# Reading a nanobody interface on a transposase domain, one variant at a time

The target is a DDE-type integrase/transposase/recombinase from Lactobacillaceae, possibly only one domain of it. Enzymes of this family cut and join DNA, using an active site named for its three acidic residues. The binder is a nanobody, a single antibody domain that usually grips its target through three loops, CDR1 to CDR3.

Target sequence: HLHDLSGVWQTDITYIQLTNHKWVYLATVLDPEKRKVLGYKIGNTRTAELATSALQMALDKHRKPLIIHSDMGSQYTSAEFNIKCQNYGLKHSYSLKGHPYDNG

Starting nanobody: QVQLQESGGGLVQPGGSLRLSCAASGSTFNVKLMGWYRQPPGKQREWVATIFENILDLYADSVKGRFAISRDNAKNTVYLQMNDLKPEDTAVYYCNAQRRRSSSWGQGTQVTVSS

Here is the predicted structure of the unmutated complex.
């Protein structure tokens, strides 16, 4: 079936505050349909390498998706991240929130 | 807005155990990170443990192997099981719900480990 595609993975970087003046970044790769974290990486800087490391962990352990979805953060628009997507034949989809959200 | 209420603190001897609970109420939509922090006497609040979604648990090195975080989404409650407690674990423990733009904190529960 043409519609029996690999799933979509979501990737994002958030932070975990350690003290008032310190935090670390957590990059995650998530299967939203199964609600499962497939890969993650913790680091001191919010970089493309952090994002690609989390993605690599997921790819090492799970069948690759058709689509990787992220926001438009610089780590995800970077050449490093997108070259990795290309090397694995992954389509890179960006955030669905392209419009201002009016929440009164 | 998320409102958090911790419970389960108390006085315990070294080597003992306590289980902390954090009940979340209000709008819990899209809260991916829940965690525990502690503020020891005379020190800044420090990270203890985080649970991401219901499935990835992360720990500070000082508590790894002794503490376990878990989350019951049906009850909107996060737990911290604390085993092999040490005097250094004495602190006010705070629950945290972290959103993309903001954090919510509970009022804290006192844990005292003393012989």
């Amino acid at each position: 079936h043409l519609h029996d595609l690999s799933g979509v993975w979501q990737t994002d970087i958030t932070y975990i505050q350690l003290t008032n003046h310190k935090w670390v970044y957590l990059a995650t790769v998530l299967d939203p349909e199964k609600r499962k974290v497939l890969g993650y990486k913790i680091g001191n800087t919010r970089t493309a390498e952090l994002a690609t490391s989390a993605l690599q962990m997921a790819l090492d352990k799970h069948r690759k998706p058709l689509i990787i979805h992220s926001d438009m953060g610089s780590q995800y628009t970077s050449a490093e991240f997108n070259i990795k997507c290309q090397n694995y034949g992954l389509k890179h989809s960006y955030s669905l929130k392209g419009h201002p959200y009016d929440n009164g | 807005q998320v409102q958090l209420q911790e419970s389960g603190g108390g006085l315990v001897q070294p080597g003992g155990s306590l289980r902390l609970s954090c009940a979340a109420s209000g709008s819990t939509f899209n809260v991916k990170l829940m965690g525990w922090y502690r503020q020891p006497p005379g020190k800044q609040r420090e990270w203890v443990a985080t649970i991401f979604e219901n499935i990835l648990d992360l720990y500070a090195d000082s508590v790894k192997g002794r503490f376990a975080i878990s989350r019951d989404n049906a009850k909107n409650t996060v737990y911290l099981q604390m085993n092999d407690l040490k005097p250094e674990d004495t602190a006010v423990y705070y629950c945290n719900a972290q959103r993309r733009r903001s954090s919510s904190w509970g009022q804290g529960t006192q844990v005292t480990v003393s012989s």

Residue numbers simply count along each chain as shown, not by an antibody numbering scheme.

The site is mostly β-strand. Its greasy surface includes the target's I16, L18, L26, L30, V37 and I42, with T14, T28 and Y40 among them. Positive R35 and K36 sit to one side, and acidic D12 lies near CDR1 and CDR3.

Every structure and every verdict on binding here is computed; nothing was measured. Each variant is compared with the reference, meaning the best design so far.

## 1. L33I, E53D and L56Y

This variant changes L33 in CDR1 to isoleucine, and E53 and L56 in CDR2 to aspartate and tyrosine. By the model, it is much less likely to bind. In the reference, L33 packs against the target's T14, E53 forms a salt bridge with R35, and L56 packs against Y40. The variant's predicted pose is too uncertain to show what replaces these contacts, so the cause stays open. The reference is unchanged.

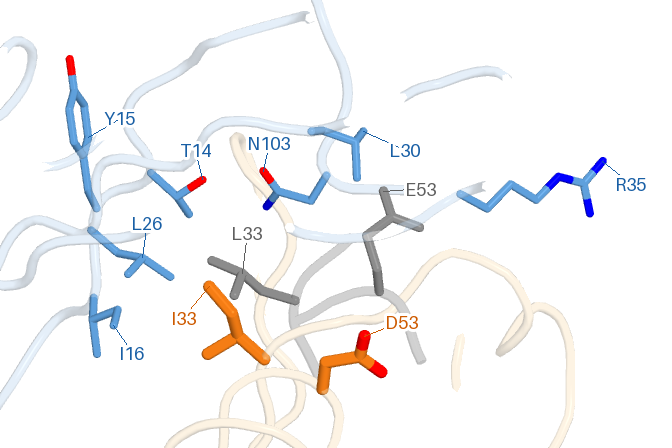
Close-up of L33I and E53D near the target's T14, L26, L30 and R35, with the old side chain in gray, the new one in orange and the target's residues in blue. Each close-up shows one of several predicted models, with close polar atoms joined by dashes; the description keeps to bonds found in a majority of the models.

## 2. L33F, I55F and L56F

Here three aliphatic residues, L33 in CDR1 and I55 and L56 in CDR2, all become phenylalanine. The variant is a poorer predicted binder, and the starting design remains the reference. F33 and F56 both add packing on the target's L26, but F55 keeps V37 and loses K36. Elsewhere, the binder's L58 no longer packs on L26, nor Q98 on Y15. Perhaps the bulky rings crowd their neighbors, though the three changes cannot be separated.

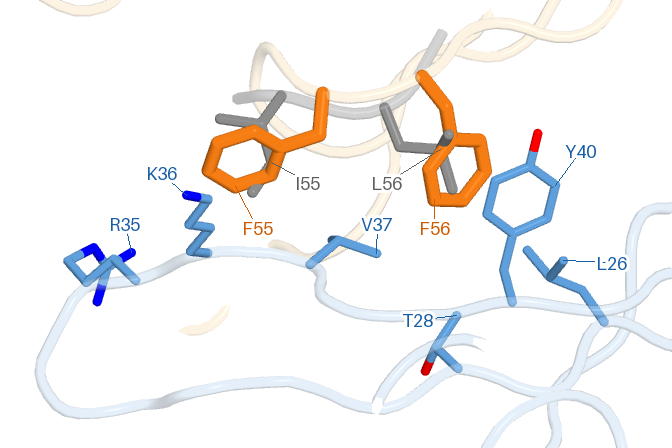
Close-up of I55F and L56F beside the target's L26, K36, V37 and Y40.

## 3. I55L, L56G and Q98F

Two changes fall in CDR2, I55L and L56G, and one in CDR3, Q98F. Predicted binding is greatly reduced, so nothing is carried forward. In the reference, I55 packs on the target's K36 and V37, L56 on Y40, and Q98 hydrogen-bonds through its side chain to the backbone of Y15. The new pose is not reliable enough to compare. Still, glycine has no side chain to cover Y40, and phenylalanine cannot make Q98's side-chain hydrogen bond; either loss may contribute.

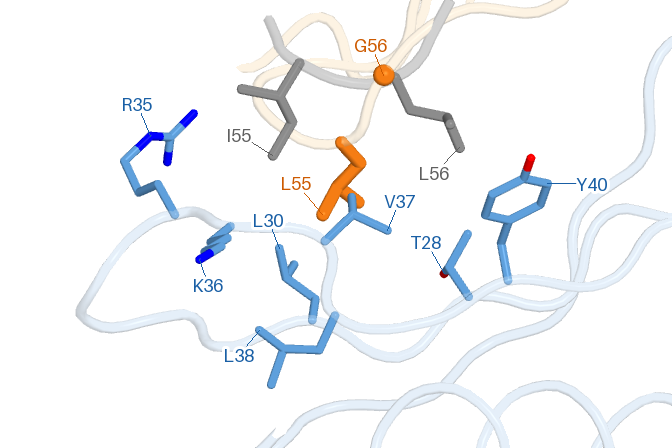
Close-up of I55L and L56G, laid onto the earlier design's pose, near the target's K36, V37 and Y40.

## 4. F52Y, E53L and S103N

This variant combines F52Y and E53L in CDR2 with S103N in CDR3. It is predicted to bind more tightly, and becomes the new reference with all three changes. Y52 keeps the packing of F52 on the target's L26, T28 and V37 and adds a hydrogen bond to T28. L53 gives up the salt bridge with R35 and packs on L30 instead, while N103 makes only slight contact with Y15. The added hydrogen bond is a plausible source of the gain, but the changes came together.

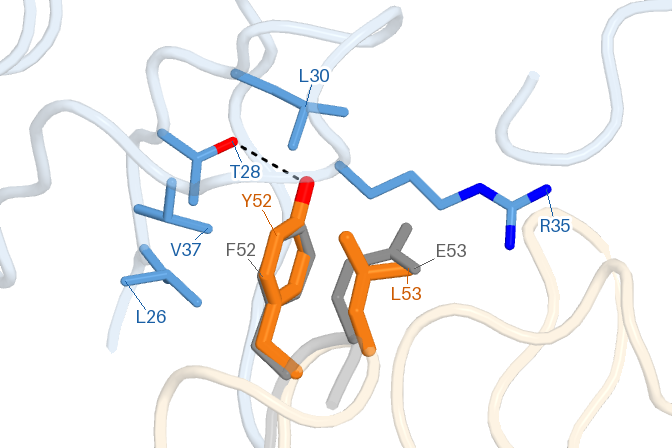
Close-up of F52Y and E53L near the target's L26, T28, L30, R35 and V37.

## 5. I55L

Only one residue changes, I55 in CDR2, to leucine. The change is predicted to be beneficial, and L55 joins the reference. I55 packs on the target's K36 and V37; L55 keeps both and also reaches R35. The two side chains are equally greasy but branch differently, so the gain probably comes from shape, with leucine better able to cover the carbon-rich part of the arginine.

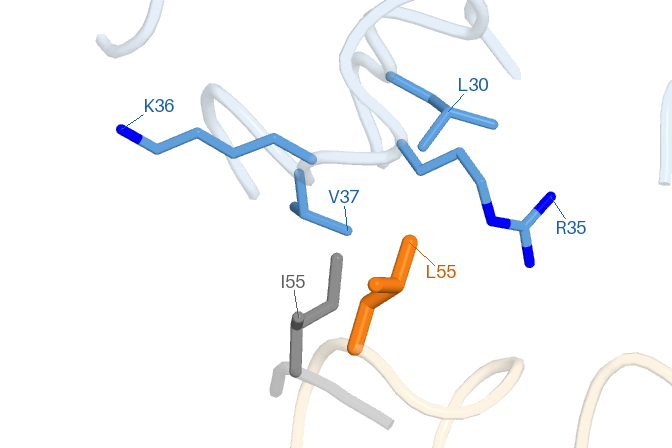
Close-up of I55L beside the target's R35, K36 and V37.

## 6. L55F, L56F, R100K and N103V

Two CDR2 leucines, L55 and L56, become phenylalanine, while CDR3 takes R100K and N103V. The model expects weaker binding, and the reference stands. Both phenylalanines keep the contacts of the leucines they replace. K100 gains salt bridges with the target's D12 and D71, but K32 loses its own with D12, and L58 comes away from L26 and Y40. The new charge pairing may partly just replace the old one, and no single change can be blamed.

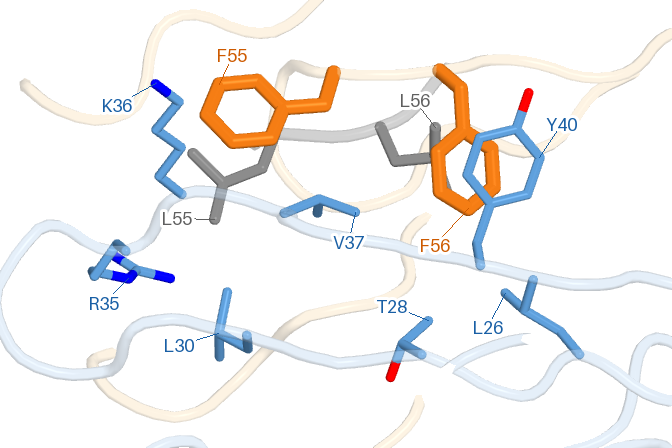
Close-up of L55F and L56F near the target's L26, R35, K36, V37 and Y40.

## 7. F29W, L33I, L53A and N54P

CDR1 takes F29W and L33I; CDR2 takes L53A and N54P. This is a much poorer predicted binder, so the reference is kept. Positions 29 and 54 have no steady contact before or after. I33 only grazes the target's T14, where L33 packed firmly, and A53 swaps a light touch on L30 for one on V37. K32's salt bridge with D12 and W47's backbone pairing with L18 are lost too. The weaker greasy contact at position 33 may matter, but four changes are mixed here.

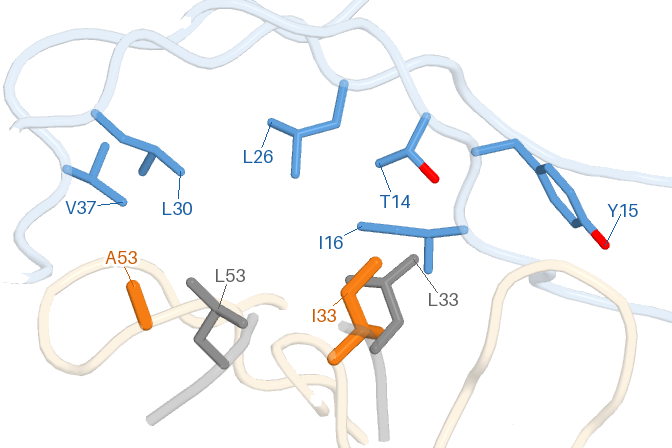
Close-up of L33I and L53A near the target's T14, I16, L30 and V37.

## 8. F29Y, K32N and N103T

F29Y and K32N lie in CDR1, N103T in CDR3. The variant is less likely to bind, by the model, and is not adopted. Y29, like F29, has no steady contact. K32 forms a salt bridge with the target's D12, which uncharged N32 cannot do, and T103 loses N103's slight touch on Y15 and Q17. The lost charge pair is one possible cost, though the other two changes could share in it.

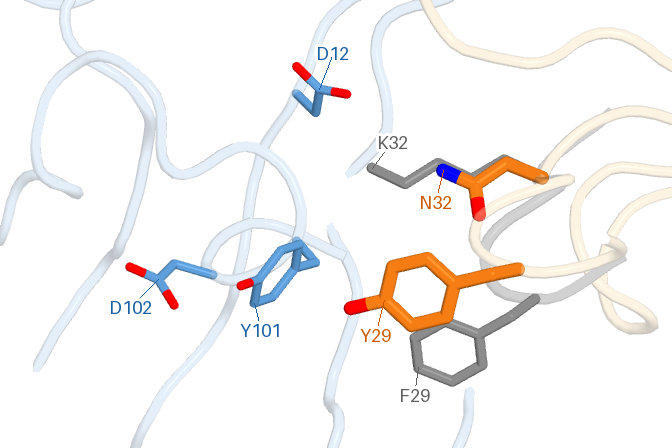
Close-up of F29Y and K32N near the target's D12, Y101 and D102.

## 9. N30H, Y52T and L53H

N30 in CDR1 becomes histidine, and in CDR2 Y52 becomes threonine and L53 histidine. Predicted binding drops sharply, leaving the reference as it was. Y52 had packed on the target's L26, T28 and V37 and hydrogen-bonded to T28; T52 merely grazes L26. H53 loses the light contact with L30, L55 lets go of R35 and V37, and H30 gains only a touch on Y101. Losing the large aromatic side chain at position 52 is the likeliest reason, though not an isolated one.

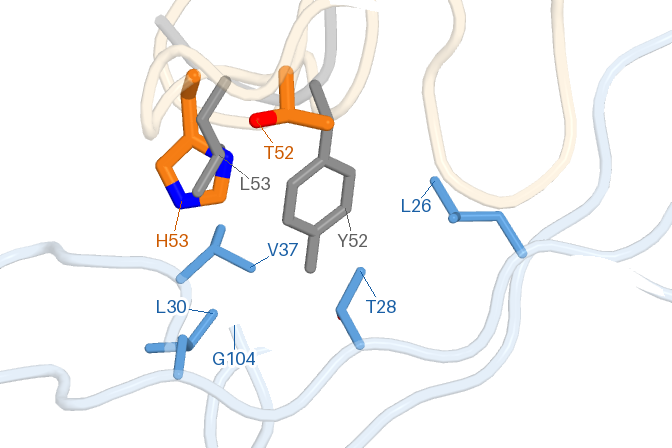
Close-up of Y52T and L53H near the target's L26, T28, L30 and V37.

## 10. N30Y, L33I, T50P and L56R

CDR1 carries N30Y and L33I, CDR2 T50P and L56R. The set is predicted to be strongly deleterious, and the reference does not move. Y30 gains packing on the target's Y101 and I33 still packs on T14, but P50 loses I16, and R56 loses L26, V37 and Y40. The whole pose shifts, and Y52's hydrogen bond to T28 disappears. Putting a charged side chain where a greasy one was buried may be part of the problem.

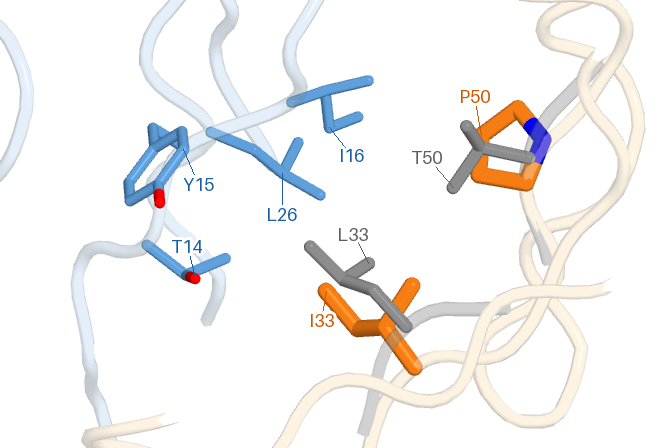
Close-up of L33I and T50P near the target's T14, I16 and L26.

## 11. R100G

R100 in CDR3 becomes glycine, with nothing else altered. Predicted binding is essentially unchanged, and the reference keeps its arginine. R100 has no steady contact in the reference, and G100 just brushes the target's Y15. With so little to lose, a neutral result makes sense.

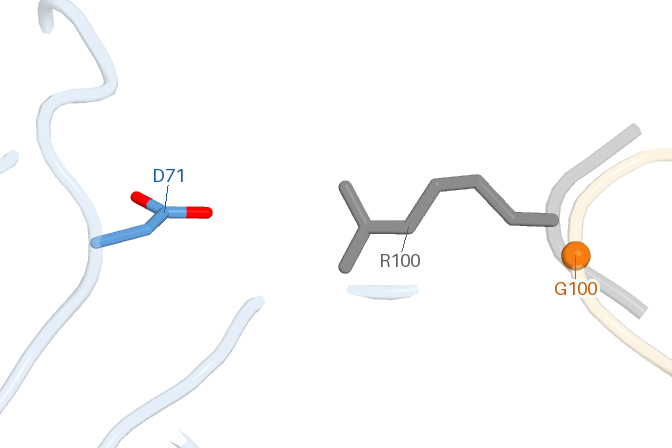
Close-up of R100G near the target's D71.

## 12. K32T, N54R, L55D and R100Q

This variant joins K32T in CDR1, N54R and L55D in CDR2, and R100Q in CDR3. Overall it is predicted to be neutral, and none of the four is kept. T32 gives up the salt bridge with the target's D12. D55 loses packing on R35 but keeps K36 and V37, and its side chain hydrogen-bonds to V37's backbone. Y52 and L53 add contacts with L30 and R35. These gains may offset the losses, so the salt bridge at position 32 does not look indispensable.

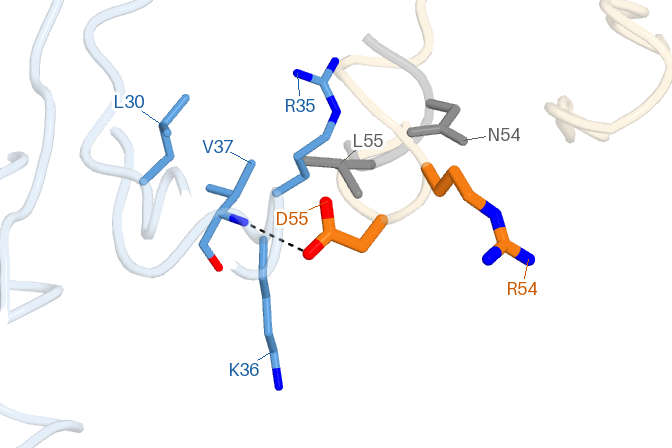
Close-up of N54R and L55D near the target's R35, K36 and V37.

## 13. T28L, N54G, D57P and R100G

T28L is in CDR1, N54G and D57P are in CDR2, and R100G returns in CDR3. The variant is more likely to bind, by the model, and all four changes enter the reference. The contacts do not explain why: positions 28, 54 and 57 touch nothing steadily before or after, and packing of T50 on the target's I16 and Q98 on Y15 is even lost. As R100G alone was neutral, the gain more likely involves the other three, perhaps through the binder's own loops.

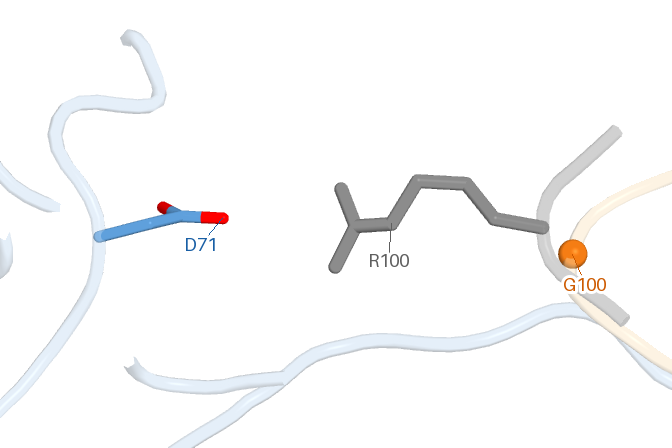
Close-up of R100G, in this four-change variant, near the target's D71.

## 14. L33Y

A single CDR1 change turns L33 into tyrosine. It is predicted to bind much more weakly, and L33 stays in the reference. Y33 still packs on the target's T14, but the surroundings suffer: Y37 no longer packs on Q17, L55 leaves R35, and Q98 loses its hydrogen bond to Y15's backbone. Tyrosine is larger and more polar than leucine, so it probably disturbs its neighbors.

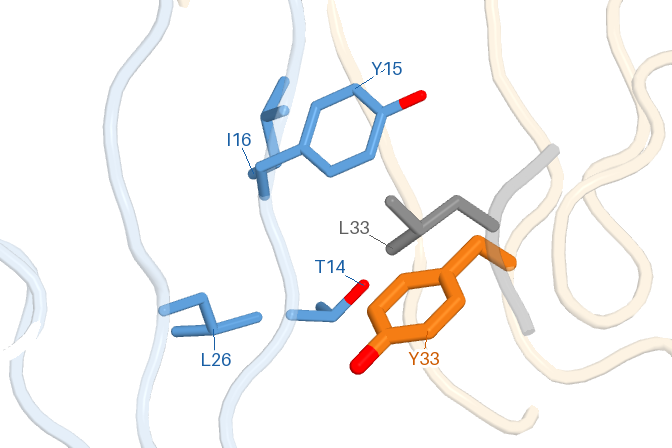
Close-up of L33Y near the target's T14, Y15, I16 and L26.

## 15. N30G, Y52F, L53S and L56F

N30G is in CDR1; Y52F, L53S and L56F are in CDR2. By the model, this is a far poorer binder, and the reference holds. F52 still packs on the target's L26, T28 and V37 and adds L30, but without a hydroxyl it cannot hydrogen-bond to T28. F56 keeps V37 and Y40, while L33 loses T14 and L55 loses V37. The missing hydroxyl may contribute, alongside the other changes.

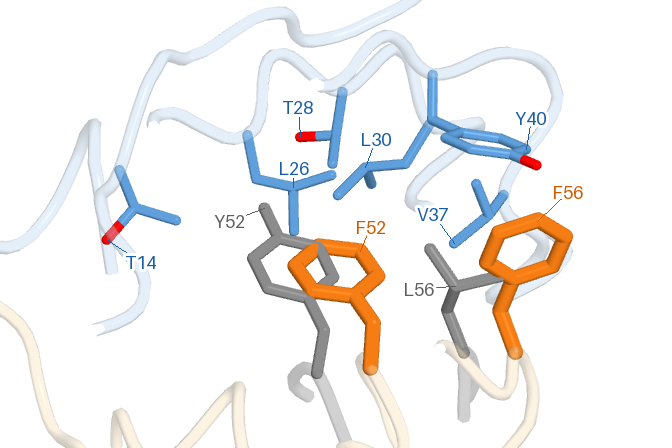
Close-up of Y52F and L56F near the target's T14, L26, T28, V37 and Y40.

## 16. S102V

S102 in CDR3 becomes valine. The model sees no real difference, so the serine stays. Neither side chain has a steady contact with the target, which fits a neutral result.

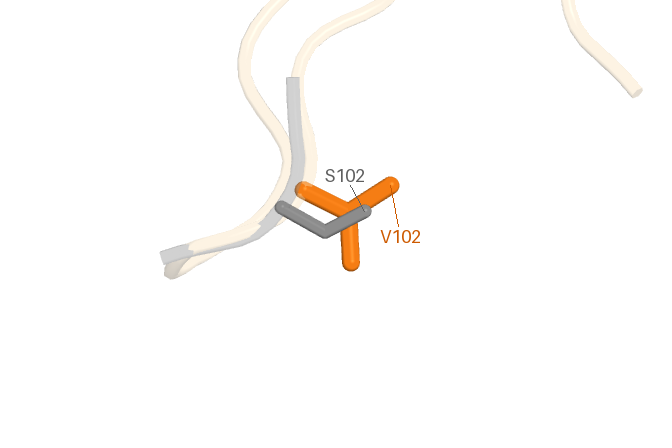
Close-up of S102V, with no target residue close enough to be drawn.

## The final design

The best design is the variant from trial 13. It carries T28L, F52Y, E53L, N54G, I55L, D57P, R100G and S103N, and is predicted to bind far better than the starting nanobody.

Final nanobody: QVQLQESGGGLVQPGGSLRLSCAASGSLFNVKLMGWYRQPPGKQREWVATIYLGLLPLYADSVKGRFAISRDNAKNTVYLQMNDLKPEDTAVYYCNAQRGRSNSWGQGTQVTVSS

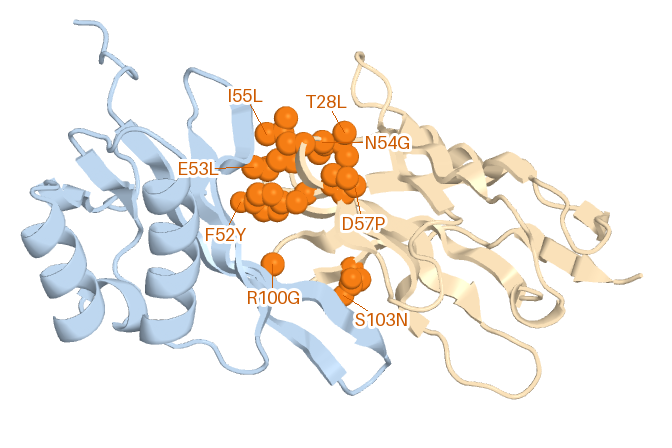
The whole final complex, with the target in pale blue, the binder in pale orange and the side chains that differ from the start as orange spheres.

## What this target wants from a binder

The predictions favor a greasy CDR2 surface with a few well-placed polar groups. Position 55 gives the clearest lesson: leucine beats isoleucine on its own, covering the target's R35 and V37. At position 52, tyrosine looks best, pairing aromatic packing on L26, T28 and V37 with a hydrogen bond to T28; the sets with threonine or phenylalanine there did much worse. Leucine at 56 covers V37 and Y40, and no set that replaced it improved. Leucine at 53 arrived with a gain, but its contact is light.

In CDR1, keep leucine at 33, against T14. Tyrosine there is costly by itself, and the sets with isoleucine or phenylalanine also lost ground. K32 pairs with D12, yet one neutral set did without it. Around these, Y37 and W47 in the framework, which were never varied, hold Q17, I16 and L18, and Q98 reaches Y15's backbone.

The predictions advise against bulky rings at 33, and warn more tentatively against charge at 56 or small side chains at 52. Positions 100 and 102 appear tolerant. The benefit of the set T28L, N54G and D57P remains unexplained, a reminder that contacts with the target are not the whole story.